# Designing an antibody Fv against a TfoX/Sxy family protein

The target is a bacterial TfoX/Sxy family protein: MAYDQSVDDRVAEVALTWGAERRRMFGGTCYLVNGNMAAGVIGDELILRLGEKGGTKAMTDPHVRPFDMTGKPMRGWMMVRPAGFAGDRLSDWLARAKQFAESLPPK

The starting Fv, numbered sequentially along each chain, is: VH: EVQLQQSGPELVKPGASVKMSCKASGYTFTDFYIHWVKQKPGQGLEWIGFINPERGSAKYNEKFKGKATLTSDKSSSTAYMELSSLTSKDSAVYYCARLVTDDDENEYWGQGTTLTVSS VL: DVLMTQTPLSLPVSLGDQASISCRSSQSDLWDFSDLLLEWYLQKPGQSPKLLIYKASNRDSGVPDRFSGSGSGTDFTLKISRVEAEDLGVYYCFQASIITNTFGGGTKLEIK

Structure prediction before any mutation:
């Protein structure tokens, strides 16, 4: 899928205020908190690392699914379709991902 | 017991298409992805793509875009791969597989379907 | 495009030897979870591949503890501490990634 810079611009406006490291990756962009990925952008979709409990709660949203770009879903890694992060919902998702990444040992 | 039963051998002419099947049993078909793998005689494994049976969406190795088409049928718990515009380079054994995930540490492979493309 | 380079291509051994197989990714900017999606398979003649190691270092159920996986990022190693006859065959690493999923070229473990 074609990379959507406008989605990344929206994510950057939030994540860079945390002091996150923005890393351009082949296939997208990711944002690291103390060396741990918190969020990323692939195509027009959002990747979030929410942890097992946070991911389970996120699955109640019909726009959320397990990370599926590899055909091997991983617990606690979620994808969100554009409708799922419209408006102010983006900052809510990113705050959850930031909180989880901050709970991890620094890398 | 989880099983992936693949369709039988195919002998086809260059330029034709073929559609092979992978019937799943012993688990909820829509809960797991199906991957497809090519192996030419005496050669290594090549990943072709996967299908998500729940959504019907597929992802392909760029090398196989335009060559392979992955589909599935929830009602028969069957995944399909169609190969088009066949040449001798498509002669191989093709496997379907349910690969290991965090939810299930077991992997399951079909027995393989042998495709021979010959004039 | 992601290439997984396995070395050596052929590994002749005597039974009881230690064996070591390397798998290296051509992509240094793989995502943070690349080692969580790195696997090792053994394929014996006429059989489907069989999982040995997942998440770079976890043995699949029933795999003997003489098999061990290690590595992270772009460099991974499979070791067999004492090769037995049942270990002979072709070994493949497999890397799933956001870009594509890729098998290594294979390493044939065979008797000297």
């Amino acid at each position: 899928m074609a990379y959507d810079q406008s989605v990344d611009d929206r994510v950057a406006e939030v994540a860079l205020t945390w002091g996150a490291e923005r890393r351009r990756m082949f296939g997208g962009t990711c944002y690291l908190v103390n060396g741990n990925m918190a969020a990323g952008v692939i195509g027009d979709e959002l990747i979030l690392r929410l942890g097992e409990k946070g991911g389970t709660k996120a699955m109640t949203d019909p726009h959320v699914r397990p990370f599926d770009m590899t055909g091997k879903p991983m617990r606690g890694w979620m994808m969100v379709r554009p409708a799922g992060f419209a408006g102010d919902r983006l900052s809510d998702w990113l705050a959850r991902a930031k909180q989880f990444a901050e709970s991890l040992p620094p890398k | 017991e989880v099983q992936l039963q693949q369709s039988g051998p195919e002998l086809v002419k260059p330029g034709a298409s073929v559609k092979m099947s992978c019937k799943a049993s012993g688990y909820t078909f829509t809960d797991f992805y199906i991957h497809w793998v090519k192996q030419k005689p005496g050669q290594g494994l090549e990943w072709i793509g996967f299908i998500n049976p729940e959504r019907g969406s597929a992802k392909y190795n760029e090398k196989f875009k335009g060559k392979a088409t992955l589909t599935s049928d929830k009602s028969s718990s069957t995944a399909y791969m169609e190969l088009s515009s066949l040449t001798s380079k498509d002669s191989a054994v093709y496997y379907c597989a349910r690969l290991v995930t965090d939810d299930d540490e077991n992997e399951y492979w079909g027995q393989g379907t042998t495709l021979t493309v010959s004039s | 495009d992601v290439l997984m380079t396995q070395t050596p291509l052929s590994l002749p051994v005597s039974l009881g030897d230690q064996a070591s197989i390397s798998c290296r990714s051509s992509q240094s900017d793989l995502w943070d979870f690349s080692d969580l999606l790195l696997e090792w398979y053994l394929q014996k003649p006429g059989q489907s591949p069989k999982l040995l190691i997942y998440k770079a270092s976890n043995r699949d159920s029933g795999v003997p503890d003489r098999f061990s996986g290690s590595g992270s990022g772009t460099d991974f190693t499979l070791k067999i501490s004492r090769v037995e006859a049942e270990d002979l065959g072709v070994y493949y690493c497999f890397q799933a990634s956001i870009i594509t999923n890729t098998f290594g070229g294979g390493t044939k473990l065979e008797i000297k």

All structures and outcomes here come from computation, and none reflects a measured affinity.

## The VH loops and their VL neighbours

Trial 1 makes the mutation VH D103→T, and predicted affinity is essentially unchanged. The aspartate forms a salt bridge with target R75, whereas threonine simply rests against it, which suggests that this charge pair is dispensable. The starting design remains the template, the best design so far, on which each trial is built.

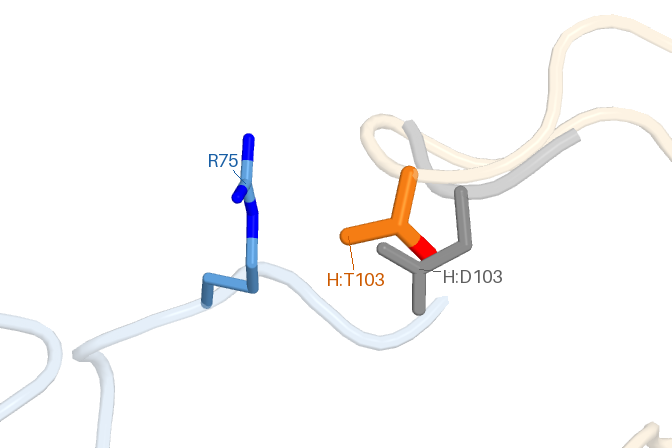
VH D103→T beside target R75, with the old binder laid onto the new pose, the old side chain gray, the new one orange and the target blue. In every panel, a dashed line is a polar contact in that particular model; some don't hold up in repeat predictions, and the text doesn't count them.

Trial 2 combines VH Y33→L, F50→L and R55→Y with VL I99→V. Predicted affinity decreases sharply. In the template, the rings of VH Y33 and F50 cover much of the target loop from D68 to P73, VL I99 meets target F26, and VH R55 grazes target R65. Leucines may cover that loop less well, but the variant cannot be placed reliably, so the cause is uncertain.

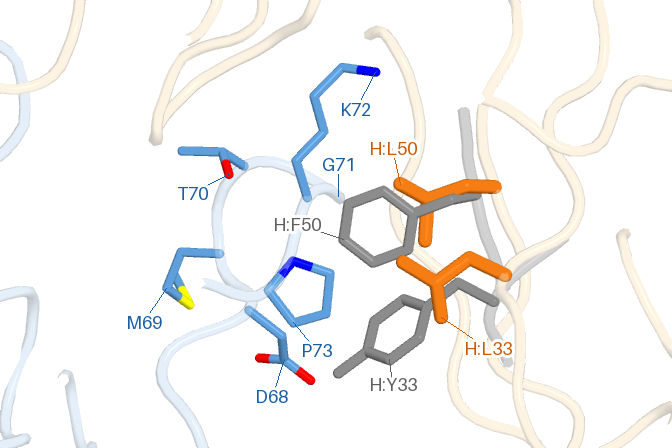
VH Y33→L and F50→L with target residues D68 to P73.

Trial 3, with VH L99→Q and VL Q27→Y, L30→F and A96→H, comes out behind in the prediction. The histidine keeps alanine's contact with target T70 and adds a hydrogen bond to its backbone. VL F30 reaches target R23, and VH Y33 bonds to target D68. However, VL W31 loses its bond to the backbone of target F26, and VL I98 leaves target M69. These losses may outweigh the gains.

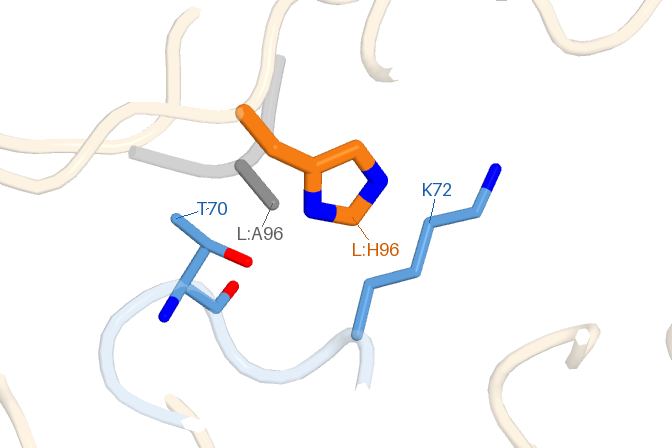
VL A96→H with target T70 and K72.

Trial 4 introduces VL E39→R alone and is expected to be a much weaker binder. The glutamate forms a salt bridge with target K72. No dependable pose emerges for the variant, but replacing an attraction with two neighbouring positive charges is a likely explanation.

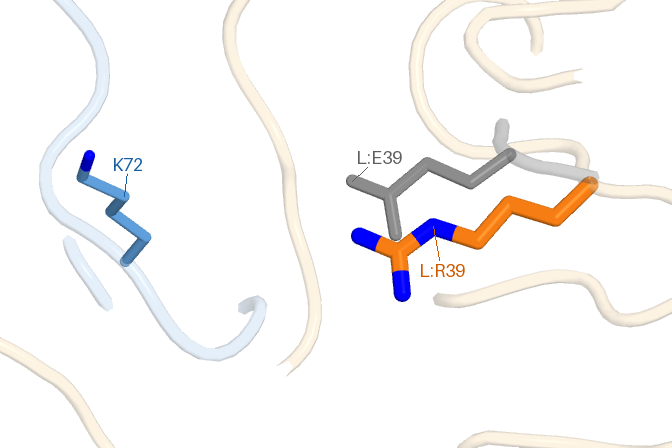
VL E39→R with target K72.

Trial 5 joins VH Y33→K to VL L36→T, L37→M and S97→D, giving a poorer predicted binder. The lysine gains a salt bridge with target D68 but lacks tyrosine's contact with target P73, which VH T101 now touches. VL position 36 lets go of target M74, and VL position 37 of target T70. The new charge pair apparently does not repay the lost nonpolar contact.

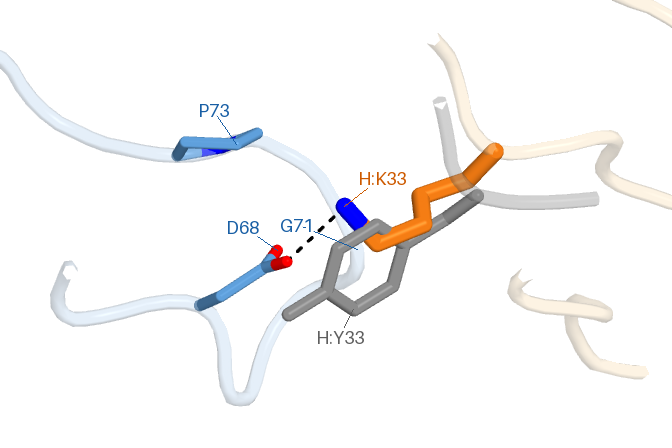
VH Y33→K with target D68, G71 and P73.

In trial 6, VH Y33→D, H35→M and F50→Y accompany VL S97→G, and predicted affinity decreases. The new tyrosine bonds to the backbone of target D68 and G71, and VH E107 pairs with target K72. Yet VH positions 33 and 35 largely disengage, and VH V100 and D102 lose their hydrogen bonds to target K72 and R75. The hold on this loop seems looser overall.

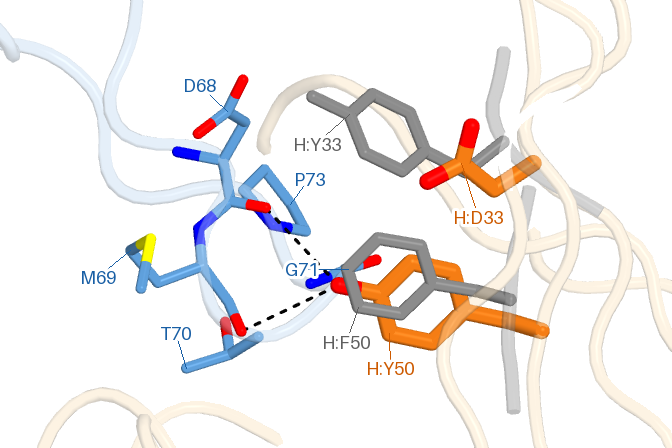
VH F50→Y and Y33→D with target D68 to G71 and P73.

Trial 7 brings together VH R55→Q, V100→Y and D102→E with VL I99→G. Predicted affinity increases, and this variant becomes the template. VH E102 keeps aspartate's bond to the backbone of target R75, adds another through its own backbone, and lies against R75 instead of target M74. VH Y100 bonds to target K72 through its backbone, as valine does. VL G99 gives up most contact with target F26, VH Q55 stays peripheral, and VL F33 gains target M37. The longer glutamate may fit better, but no mutation can be credited separately.

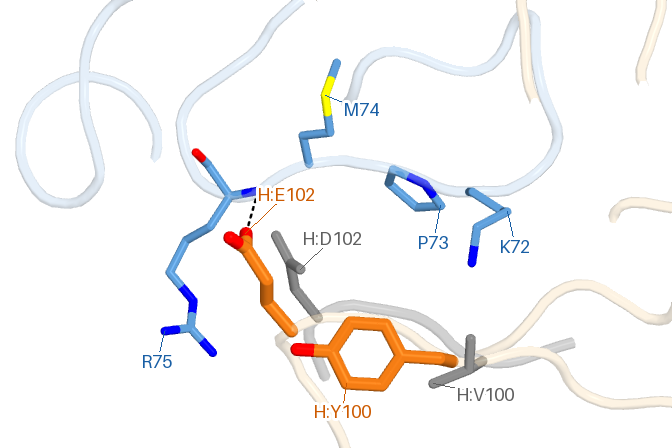
VH D102→E and V100→Y with target K72 to R75.

## Around the target's M69–G71 stretch and F26

Trial 8 tests VH F50→Q, which falls far behind in the prediction. Phenylalanine lies across target M69, T70 and G71, whereas glutamine makes no lasting contact and the Fv adopts a different pose. A broad nonpolar face here probably helps to set the binding orientation.

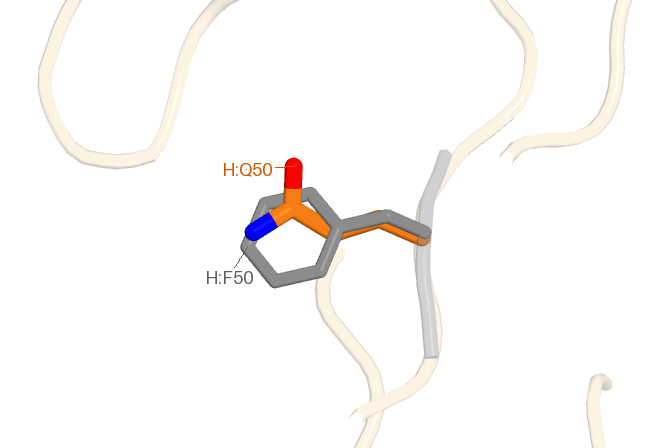
VH F50→Q, with the old binder laid onto the new pose and no target residue near enough to draw.

Trial 9 carries VH F50→M and L99→T with VL F33→Y and I98→V, and is a much poorer predicted binder. The valine touches target M25 and F26 as well as isoleucine's partners, and the threonine bonds to target K72. Against this, VH position 50 loses target M69, and VL position 33 loses target M37 and F67, perhaps because a hydroxyl suits that nonpolar patch poorly. Backbone bonds from VH Y100 to target K72 and from VL D29 to target F26 also disappear.

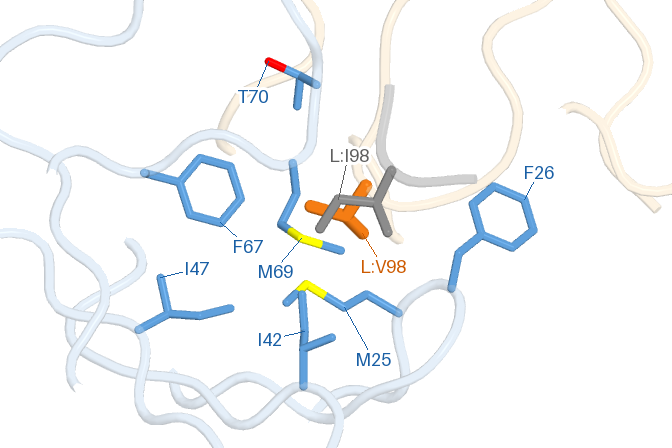
VL I98→V among target M25, F26, I42, I47, F67, M69 and T70.

With VH H35→N and Y100→L plus VL D29→Y and L36→A, trial 10 shows a large decrease in predicted affinity. VH L100 preserves the backbone bond to target K72, but the asparagine lacks histidine's bond to target G71. VL Y29 touches target F26 without the former backbone pairing, and the small alanine reaches neither target M74 nor W77. VH E102 also loses part of its hold on target R75. Any of these losses could contribute.

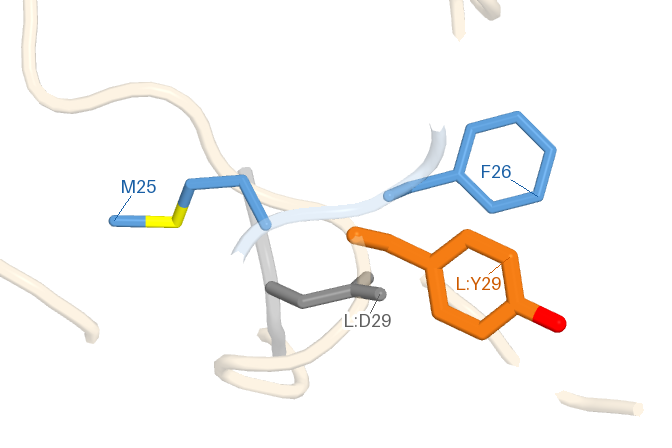
VL D29→Y with target M25 and F26.

## The VL side of the target's K72 and M74

Trial 11 changes only VL L37→F and is expected to be a weaker binder. Leucine fits against target T70, K72 and M74, while phenylalanine misses T70. VL Q27 gains target F26, but VL L36 loses target M74 and VL W31 loses target G40. The rigid ring seems to shift its neighbours, so shape probably matters as well as hydrophobicity.

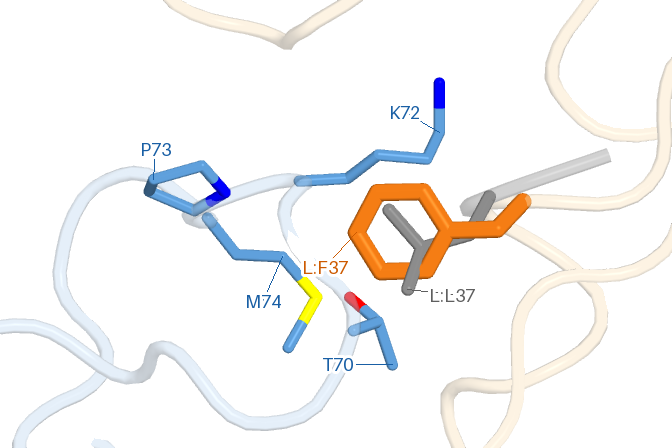
VL L37→F with target T70, K72, P73 and M74.

Trial 12 makes the adjacent mutation, VL L36→F, and predicted affinity decreases steeply. Leucine contacts target M74 and W77, but the ring only brushes M74, and VL F33 loses target M37. In this setting, the larger side chain appears unable to settle where leucine does.

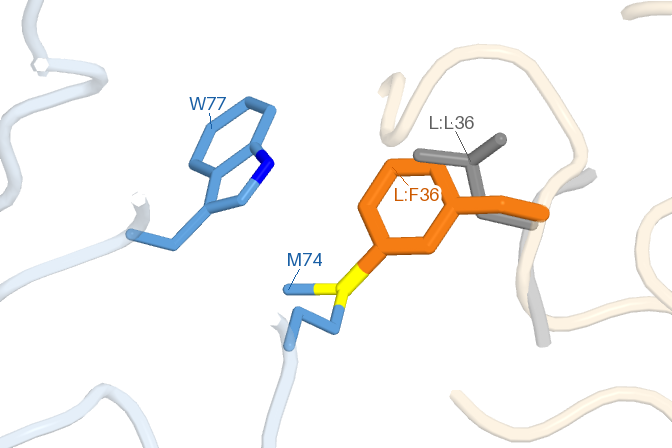
VL L36→F with target M74 and W77.

Trial 13 combines VH Y100→W with VL L36→T, F94→V and G99→S. It comes out far behind in the prediction. In the template, VH Y100 bonds through its backbone to target K72, while VL F94 and G99 only skim the target. Losing the nonpolar contacts of VL L36 would fit earlier trials, but the modelled pose is too uncertain to confirm this.

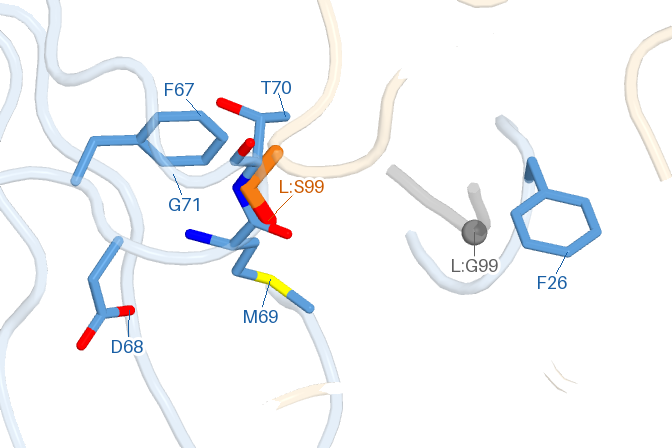
VL G99→S, with the variant laid onto the template's pose, near target F26 and F67 to G71.

## The VH periphery and the first VL loop

Trial 14 makes VH E54→K, which is a better predicted binder and becomes the template. Neither side chain contacts the target consistently, so the contacts do not explain the gain. A longer-range electrostatic effect of the charge reversal is one possibility.

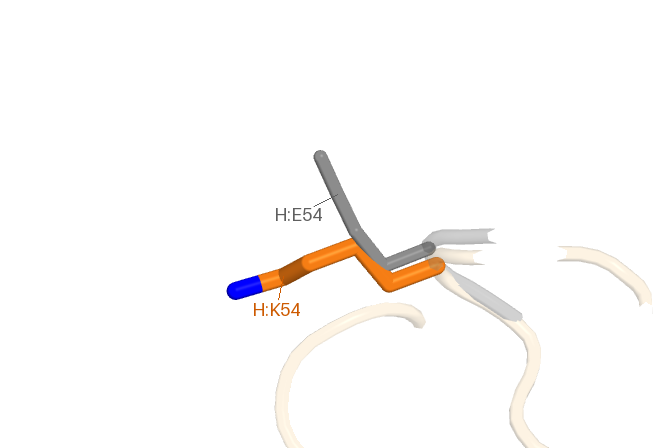
VH E54→K, with no target residue near enough to draw.

In trial 15, VH E105→P comes out about level in the prediction, and the template is kept. Neither residue engages the target steadily, and the loop appears to tolerate both the lost charge and proline's restricted backbone.

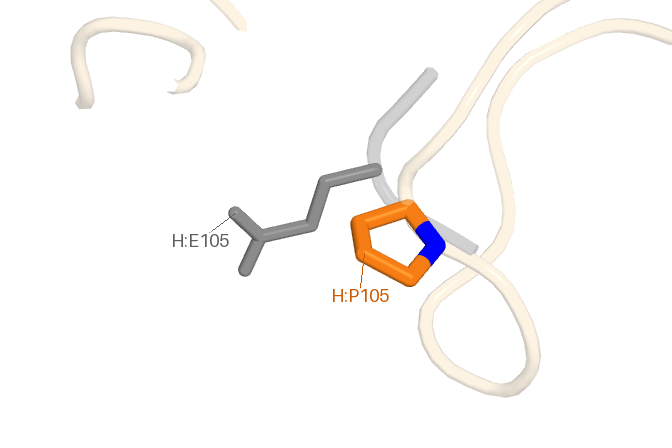
VH E105→P, with no target residue within drawing distance.

Trial 16 combines VH L99→V with VL F33→L, L36→F and L37→I, and is expected to be a weaker binder. VL L33 loses target M37, and the isoleucine loses steady contact with target T70, K72 and M74, possibly because it branches closer to the backbone. VH Y100 loses its bond to target K72, and VL D32 its salt bridge with target R23. VL F36 does keep contact with target M74 here, so its fit seems to depend on its neighbours.

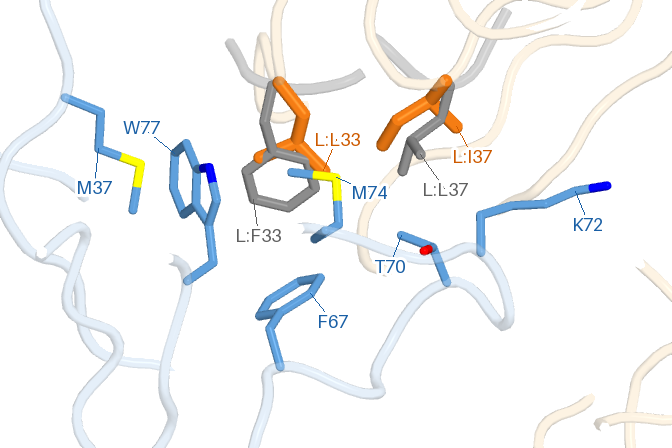
VL F33→L and L37→I with target M37, F67, T70, K72, M74 and W77.

## The interface as a whole

The best design is the template from trial 14, a far better predicted binder than the start, with a confidently modelled interface. It carries VH E54→K together with VH R55→Q, V100→Y and D102→E and VL I99→G from trial 7.

Its sequence is: VH: EVQLQQSGPELVKPGASVKMSCKASGYTFTDFYIHWVKQKPGQGLEWIGFINPKQGSAKYNEKFKGKATLTSDKSSSTAYMELSSLTSKDSAVYYCARLYTEDDENEYWGQGTTLTVSS VL: DVLMTQTPLSLPVSLGDQASISCRSSQSDLWDFSDLLLEWYLQKPGQSPKLLIYKASNRDSGVPDRFSGSGSGTDFTLKISRVEAEDLGVYYCFQASIGTNTFGGGTKLEIK

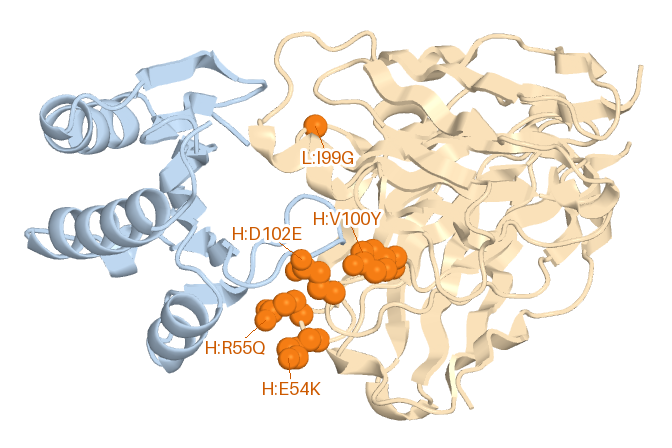
The final complex, with the target pale blue, the binder pale orange and the side chains that differ from the start as orange spheres.

The predictions favor closely fitted nonpolar side chains on VL. VL W31, never mutated here, lies against the target strands around M25, C30, M37 and I47. VL F33 meets target M37, F67, M74 and W77, and VL I98 meets target I42, F67 and M69. Leucine is favored at VL positions 36 and 37, beside target M74.

Along the target loop from D68 to R75, the predictions favor phenylalanine at VH position 50 and an acidic side chain at VL position 39, opposite target K72. Evidence from combined mutations also supports keeping VH Y33 and H35 near target G71, and the backbone bonds of VH Y100 and E102 to target K72 and R75. The peripheral VH position 54 does better with lysine than glutamate, while VH positions 103 and 105 tolerate the uncharged replacements tried.

The predictions argue against a positive charge facing target K72, a flexible polar residue in place of VH F50, and aromatic rings in place of VL L36 or L37. They also disfavor new hydrogen bonds or salt bridges gained at the expense of the existing close fit and backbone bonds.